# Redesigning a nanobody against a DUF305 protein

The target is a DUF305 domain-containing protein from Pseudomonadota.

Target sequence: MQNSHSAEHHSHAASITSSFDDSPSTEAYRAVNERMHADMMIDATGDADVDFMRGMIPHHQGAIDMAKVALLYGKDPVVRALAETVIRAQDGEIAMMREWLDAQGQR

Starting nanobody, numbered sequentially: DVQLVESGGGLVQPGGSLRLSCAASGRTFSTYEMGWFRQAPGKEREFIGAIDPSGTLAYYALSEYGRFTISRDNSKNTLYLQMNSLRPEDTAVYYCAATRSNRIVLEGEYDYWGQGTLVTVSS

Predicted starting complex, target first:
Amino acid sequence: MQNSHSAEHHSHAASITSSFDDSPSTEAYRAVNERMHADMMIDATGDADVDFMRGMIPHHQGAIDMAKVALLYGKDPVVRALAETVIRAQDGEIAMMREWLDAQGQR
Amino acid sequence: DVQLVESGGGLVQPGGSLRLSCAASGRTFSTYEMGWFRQAPGKEREFIGAIDPSGTLAYYALSEYGRFTISRDNSKNTLYLQMNSLRPEDTAVYYCAATRSNRIVLEGEYDYWGQGTLVTVSS
């Protein structure tokens, strides 16, 4: 509680990324980024269409997960409206990408 | 479809700890996002937190930040809630719930629910 907010130099981002004082949204966004990065580490096939479709699914899931975090913790109506749009659009795109990969035998 | 059964509830003193389990039936557990909720007497059901299908991303309601930890073991089809630093106001029936929907935050309700386990925090 006390001094949990940087007593050192106040770079706007530096201490948040390394402190258990991080807000729940900051921790959630970090976890989303870490999972998205890990899931995008897919071995390339050399087929640009397949590699795009395989890589874009986890990228879209990351965007959806960030939007869920924004809707859980965020209060601004403009930001919340955008987050809702992101979820609906990108969830539909993931379904299309999975369908395409299934049709190619590449999932 | 999944069937969910919570366990691990009981009487615990303030400041104590308790771990709840949620056993899932079926081979599809790893495809569900799982959530924990609670309902105290006379109050509306309250979201505690959720964990993604892989178990790598958990997020929590602000009121529970820092005291509760959600985890899952997909090899045992089990979801967990570790509760620390318990207070009398944590007294509630605790429920686990499951969904496959990416749109759960927009649509409001998880698809499958357990019957609940009672946690009483009292000296």

Every structure and binding effect described here is predicted by computation rather than measured.

## Trial 1: Asn102Gln

Asn102Gln, in the binder's CDR3 loop, likely disfavors complex formation. Asn102 hydrogen-bonds to the target's Gln61 and Asp91 and rests against Ile64. Glutamine carries the same amide one carbon farther out, and the variant has no reliable pose. The extra reach may not suit the loop as it sits here. The starting design remains the incumbent, the best so far.

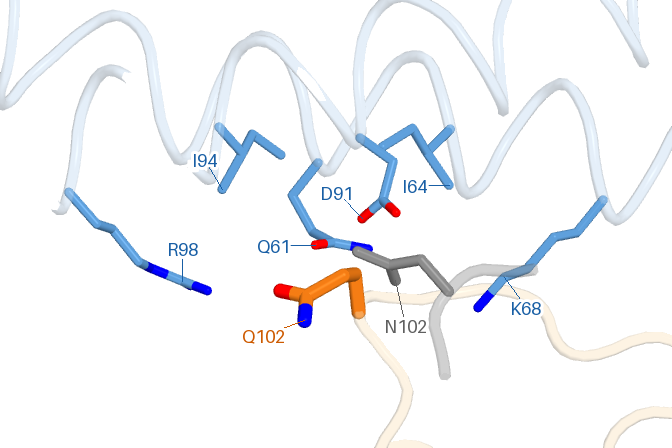
Asn102Gln overlaid on the earlier pose, with the old side chain gray, the new one orange, and target residues including Gln61, Ile64 and Asp91 blue. Only one of the repeated predictions is pictured each time, with dashes for its possible hydrogen bonds; a bond that most other predictions lack is treated as absent in the text.

## Trial 2: Asn102Lys

With Asn102Lys, the interface is likely worse than the incumbent's. Lysine loses the amide's hydrogen bonds and only grazes the target's Lys68, perhaps a poor neighbor for another positive charge. The binder shifts, and its Arg103 gains a salt bridge to target Asp65, but two others break: binder Glu33 to target Lys68, and binder Asp52 to target Arg35. Asn102 stays.

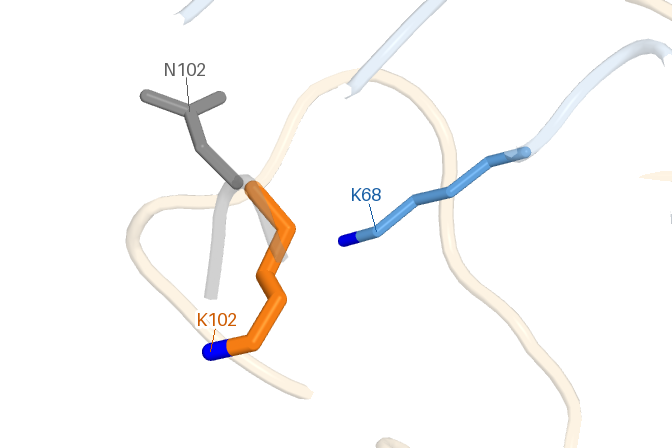
Asn102Lys beside target Lys68, with the old binder overlaid on the new pose.

## Trial 3: Val105Asp

If Val105Asp is made in CDR3, the binder is expected to bind the target better. Valine lies against the target's Lys68 and Leu71, whereas aspartate only brushes Leu71 and Leu72, so its own contacts do not explain the gain.

The benefit may come from a shift in pose that engages CDR2 more fully. Binder Thr56 now hydrogen-bonds to target Arg35, Leu57 leans on that same arginine, and Tyr59 meets target Lys68. In CDR3, Arg103 escapes the like charge of target Arg88, although Asn102 loses its bond to target Gln61. This variant becomes the incumbent.

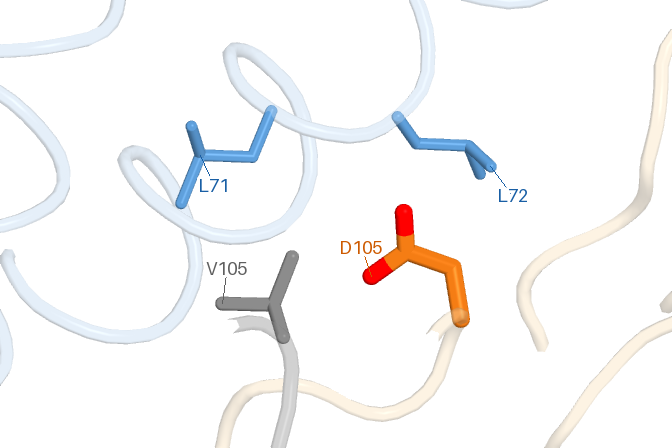
Val105Asp near target Leu71 and Leu72, with the old binder overlaid on the new pose.

## Trial 4: Asp52Gln

Judged against the incumbent, Asp52Gln confers greatly diminished predicted binding. Asp52, in CDR2, forms a salt bridge with the target's Arg35. Glutamine is longer and neutral, and the variant cannot be placed on the target with confidence. Losing the charge pair is a plausible cause, and the change is dropped.

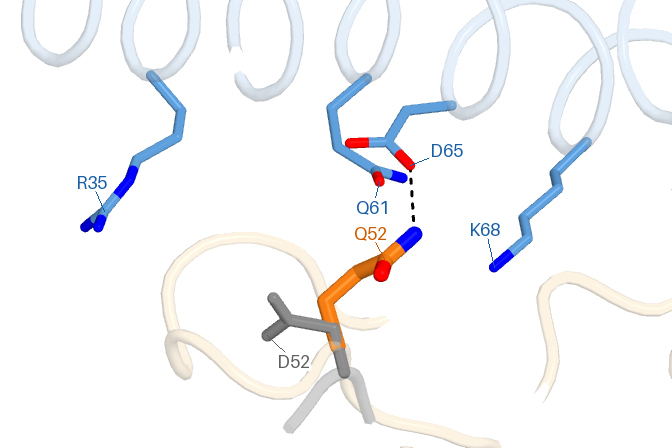
Asp52Gln with target Arg35, Gln61, Asp65 and Lys68.

## Trial 5: Leu57Ile

The Leu57Ile substitution reduces modelled affinity for the target. Leu57, in CDR2, covers the target's Ala31, Val32, Arg35 and Asp65. Isoleucine keeps the others but loses Asp65, and a new contact between binder Tyr65 and target Ser23 does not compensate. Both side chains are hydrophobic and similar in size, so the position of the branch seems to matter. Leucine stays.

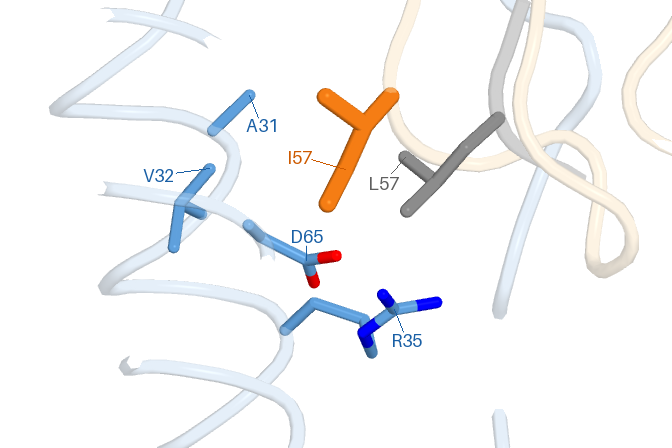
Leu57Ile with target Ala31, Val32, Arg35 and Asp65.

## Trial 6: Tyr59Trp

Tyr59Trp likely leaves complex formation about as it was. Tyr59, also in CDR2, lies across the target's Lys68, Val69 and Leu72. Tryptophan holds on to Lys68 and Leu72 but gives up Val69. A larger ring appears tolerable without adding anything, so the incumbent stands.

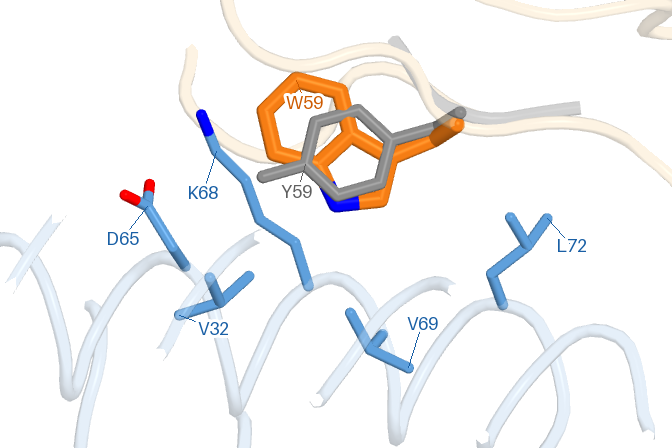
Tyr59Trp with target Lys68, Val69 and Leu72.

## Trial 7: Leu57Tyr

The Leu57Tyr interface is likely far worse than the incumbent's. Leucine fits against the target's Ala31, Val32, Arg35 and Asp65, but tyrosine yields no dependable pose. A long, rigid ring may be too bulky for a spot that is sensitive even to a moved methyl group. The change is discarded.

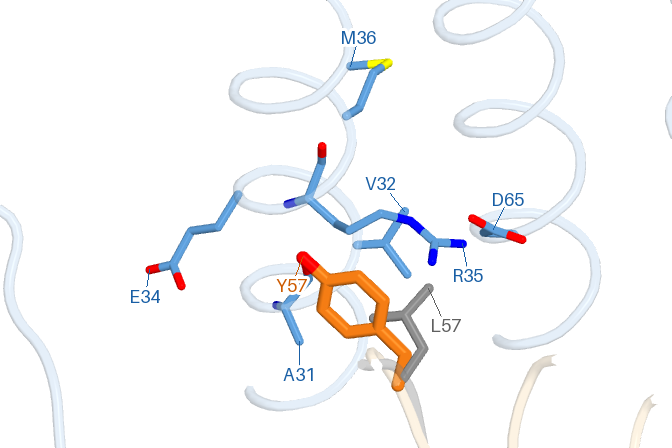
Leu57Tyr overlaid on the earlier pose, near target Ala31, Val32, Arg35 and Asp65.

## Trial 8: Tyr59Val

If Tyr59Val is made, the binder is predicted to bind far worse. Tyrosine's ring spans the target's Lys68, Val69 and Leu72, and with valine the binder's placement becomes uncertain. Valine is hydrophobic but probably too short to cover this surface. The incumbent is unchanged.

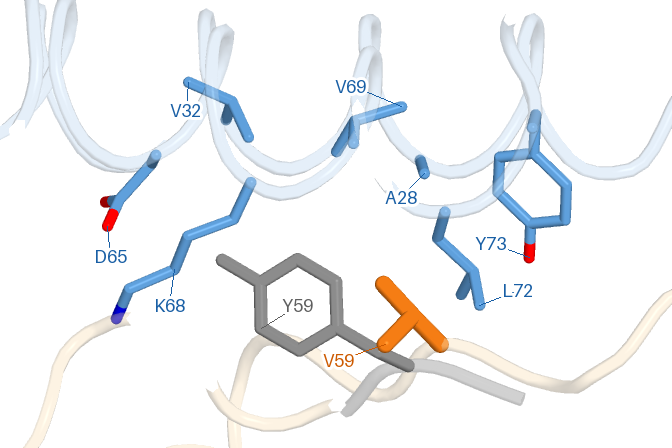
Tyr59Val amid target residues including Val32, Lys68, Val69 and Leu72.

## Trial 9: Tyr59Phe

Compared with the incumbent, Tyr59Phe confers improved computed binding. Phenylalanine preserves the packing against the target's Lys68, Val69 and Leu72 and adds Asp65. Only the hydroxyl is removed, which may let the ring settle more closely or spare the cost of burying a polar group. The incumbent is now Tyr59Phe/Val105Asp.

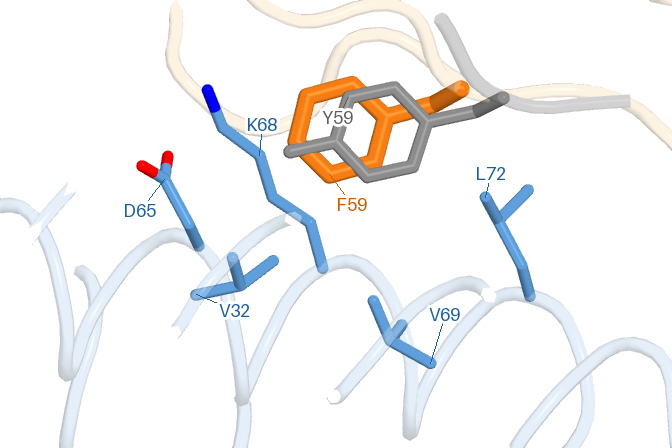
Tyr59Phe with target Asp65, Lys68, Val69 and Leu72.

## Trial 10: Asn102Gln

Made on this incumbent, the Asn102Gln substitution enhances predicted affinity. By now Asn102 hydrogen-bonds to the target's Lys68 and no longer to Gln61 or Asp91. Glutamine bonds to all three while staying against Ile64. Next door, binder Arg103 gains contact with target Ile87 and no longer sits near the positive charge of target Arg80.

The same change fares worse in trial 1, but the binder has since shifted, and the longer side chain plausibly spans a gap that was not there before. A rejected change can deserve another try once its surroundings move. The incumbent becomes Tyr59Phe/Asn102Gln/Val105Asp.

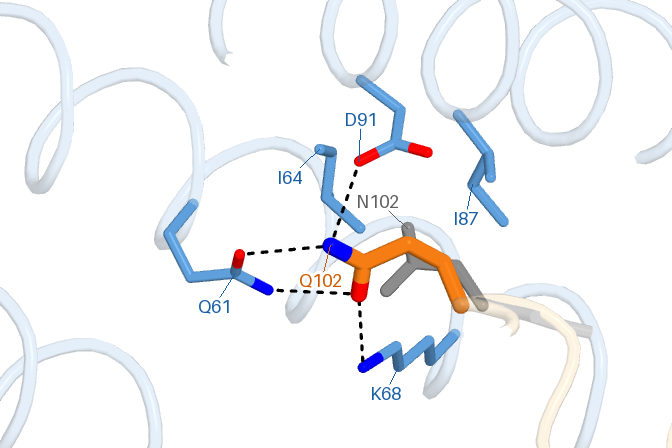
Asn102Gln with target Gln61, Ile64, Lys68, Ile87 and Asp91.

## Trial 11: Phe59Asn

Phe59Asn likely disfavors complex formation strongly. Of the ring's target partners, Asp65, Lys68, Val69 and Leu72, asparagine retains only Leu72. A small polar amide seems a poor replacement for a broad nonpolar face, and Phe59 is kept.

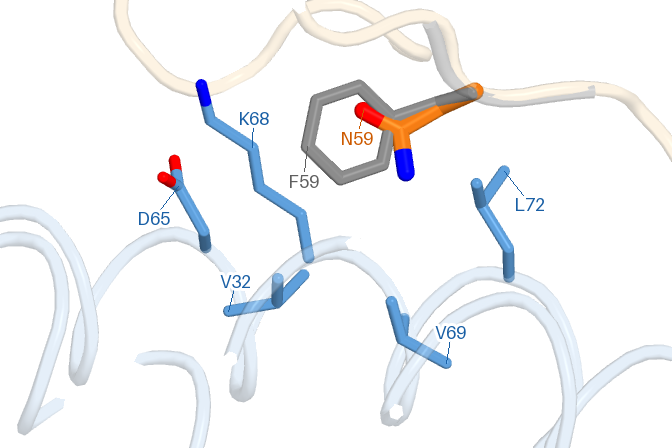
Phe59Asn with target Asp65, Lys68, Val69 and Leu72.

## Trial 12: Gln102Arg

Gln102Arg likely gives a much poorer interface than the incumbent's. Arginine keeps the hydrogen bond to target Gln61 and forms a salt bridge with Asp91, but it puts a positive charge beside Lys68, where glutamine makes a hydrogen bond. Binder Phe59 also loses target Asp65 and Leu72 while gaining Val32, and binder Arg103 is again near target Arg80. Repulsion and disturbed packing probably outweigh the new salt bridge. Gln102 stays.

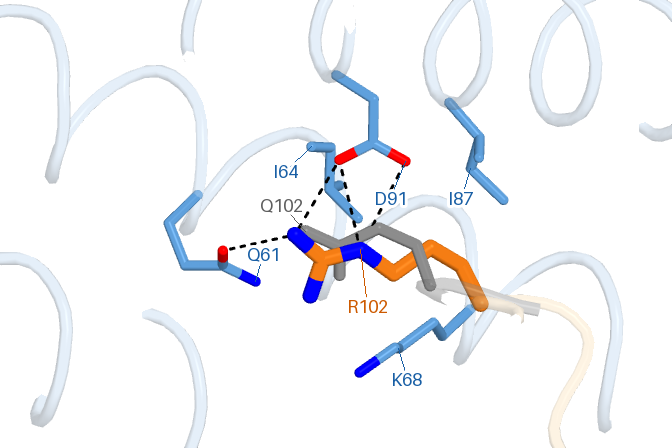
Gln102Arg with target Gln61, Ile64, Lys68, Ile87 and Asp91.

## Trial 13: Asp52Trp

With Asp52Trp, the binder is expected to bind much more weakly. A bulky neutral ring replaces the carboxylate that pairs with target Arg35, and no trustworthy pose emerges. Together with the glutamine result, this suggests that the position needs negative charge, small size or both. Asp52 is retained.

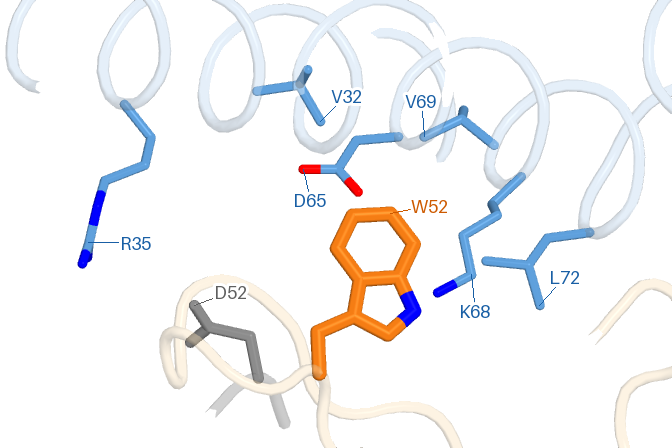
Asp52Trp amid target residues including Val32, Arg35, Asp65 and Lys68.

## Trial 14: Ser54Asn

Judged against the incumbent, Ser54Asn confers essentially no change in predicted binding. Ser54, in CDR2, only skims the target's Arg35, and asparagine makes no consistent contact. Neither appears to contribute much from the rim of the interface, so serine remains.

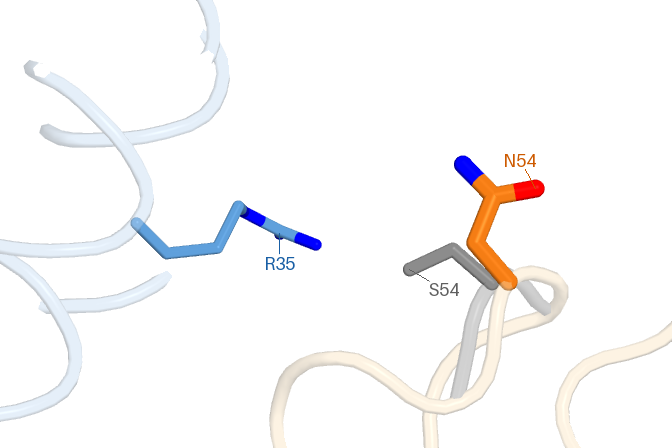
Ser54Asn with target Arg35.

## Trial 15: Leu57His

The Leu57His substitution sharply reduces modelled affinity. Leucine's packing around the target's Ala31 and Val32 gives way to an uncertain binding arrangement. Histidine's flat, polar ring presumably matches this patch in neither shape nor chemistry. The incumbent holds.

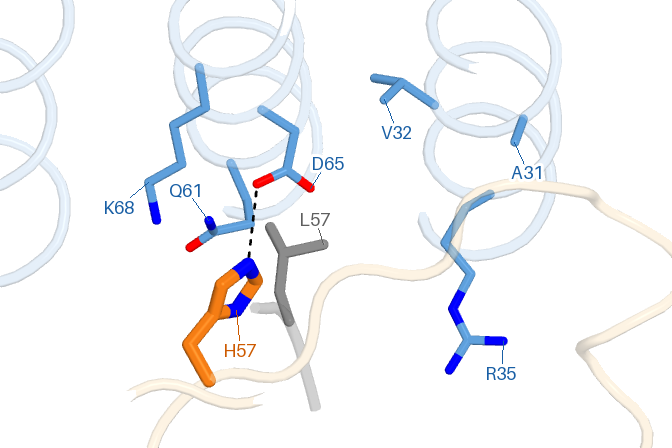
Leu57His with target Ala31, Val32, Arg35 and Asp65.

## Trial 16: Phe59Arg

Phe59Arg likely makes complex formation far less favorable. The ring that covers target Val69 and Leu72 becomes a flexible, charged chain, and the variant finds no convincing pose. Lost hydrophobic packing and repulsion from target Lys68 could both contribute. The change is not kept.

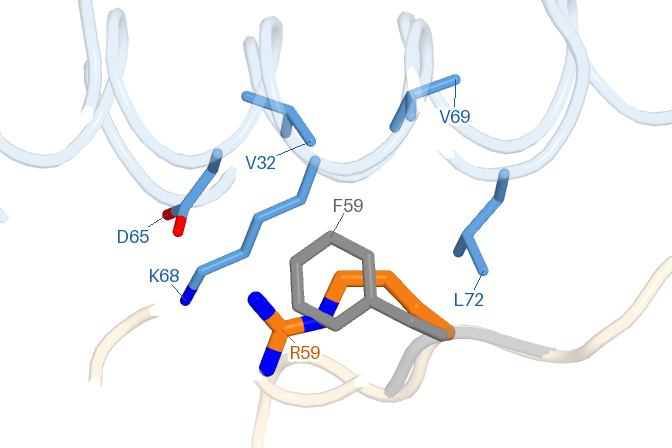
Phe59Arg overlaid on the earlier pose, near target Asp65, Lys68, Val69 and Leu72.

## The resulting design

The best design overall is Tyr59Phe/Asn102Gln/Val105Asp, predicted to bind far better than the starting nanobody through a confidently modelled interface.

Final sequence: DVQLVESGGGLVQPGGSLRLSCAASGRTFSTYEMGWFRQAPGKEREFIGAIDPSGTLAFYALSEYGRFTISRDNSKNTLYLQMNSLRPEDTAVYYCAATRSQRIDLEGEYDYWGQGTLVTVSS

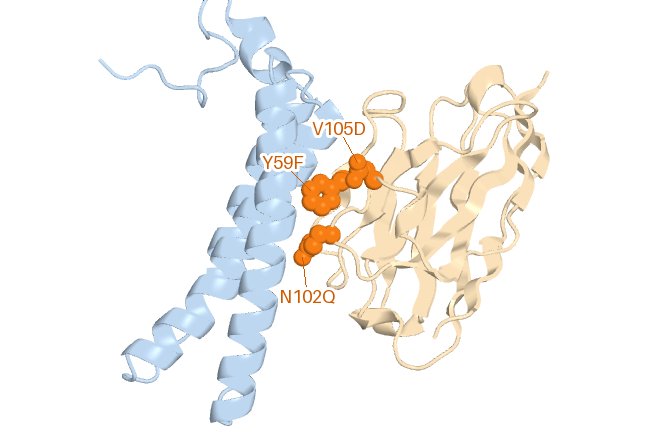
The final complex, with the target pale blue, the binder pale orange and the Tyr59Phe/Asn102Gln/Val105Asp side chains as orange spheres.

## What this target wants from a binder

The predictions favor a CDR2 closely fitted to the target's helices. That means a small acid at binder position 52 to pair with target Arg35, leucine at 57 over target Ala31 and Val32, and an aromatic ring at 59, preferably phenylalanine, across target Lys68, Val69 and Leu72.

In CDR3, they favor a neutral amide at 102, with its length matched to the pose. In the final arrangement, glutamine reaches target Gln61, Lys68 and Asp91. Aspartate is preferred to valine at 105, apparently through its effect on how the binder sits.

Other modelled contacts support this core, although no trial tests them directly. Binder Thr56 hydrogen-bonds to target Arg35, and binder Arg103 pairs with target Glu84. The framework's Phe47, Tyr60, Leu62 and Tyr65 together meet the target's Pro24, Glu27, Leu72 and Tyr73.

The predictions argue against larger neutral residues at 52, rings or altered branching at 57, nonaromatic residues at 59, and positive charge at 102, even when it offers a salt bridge.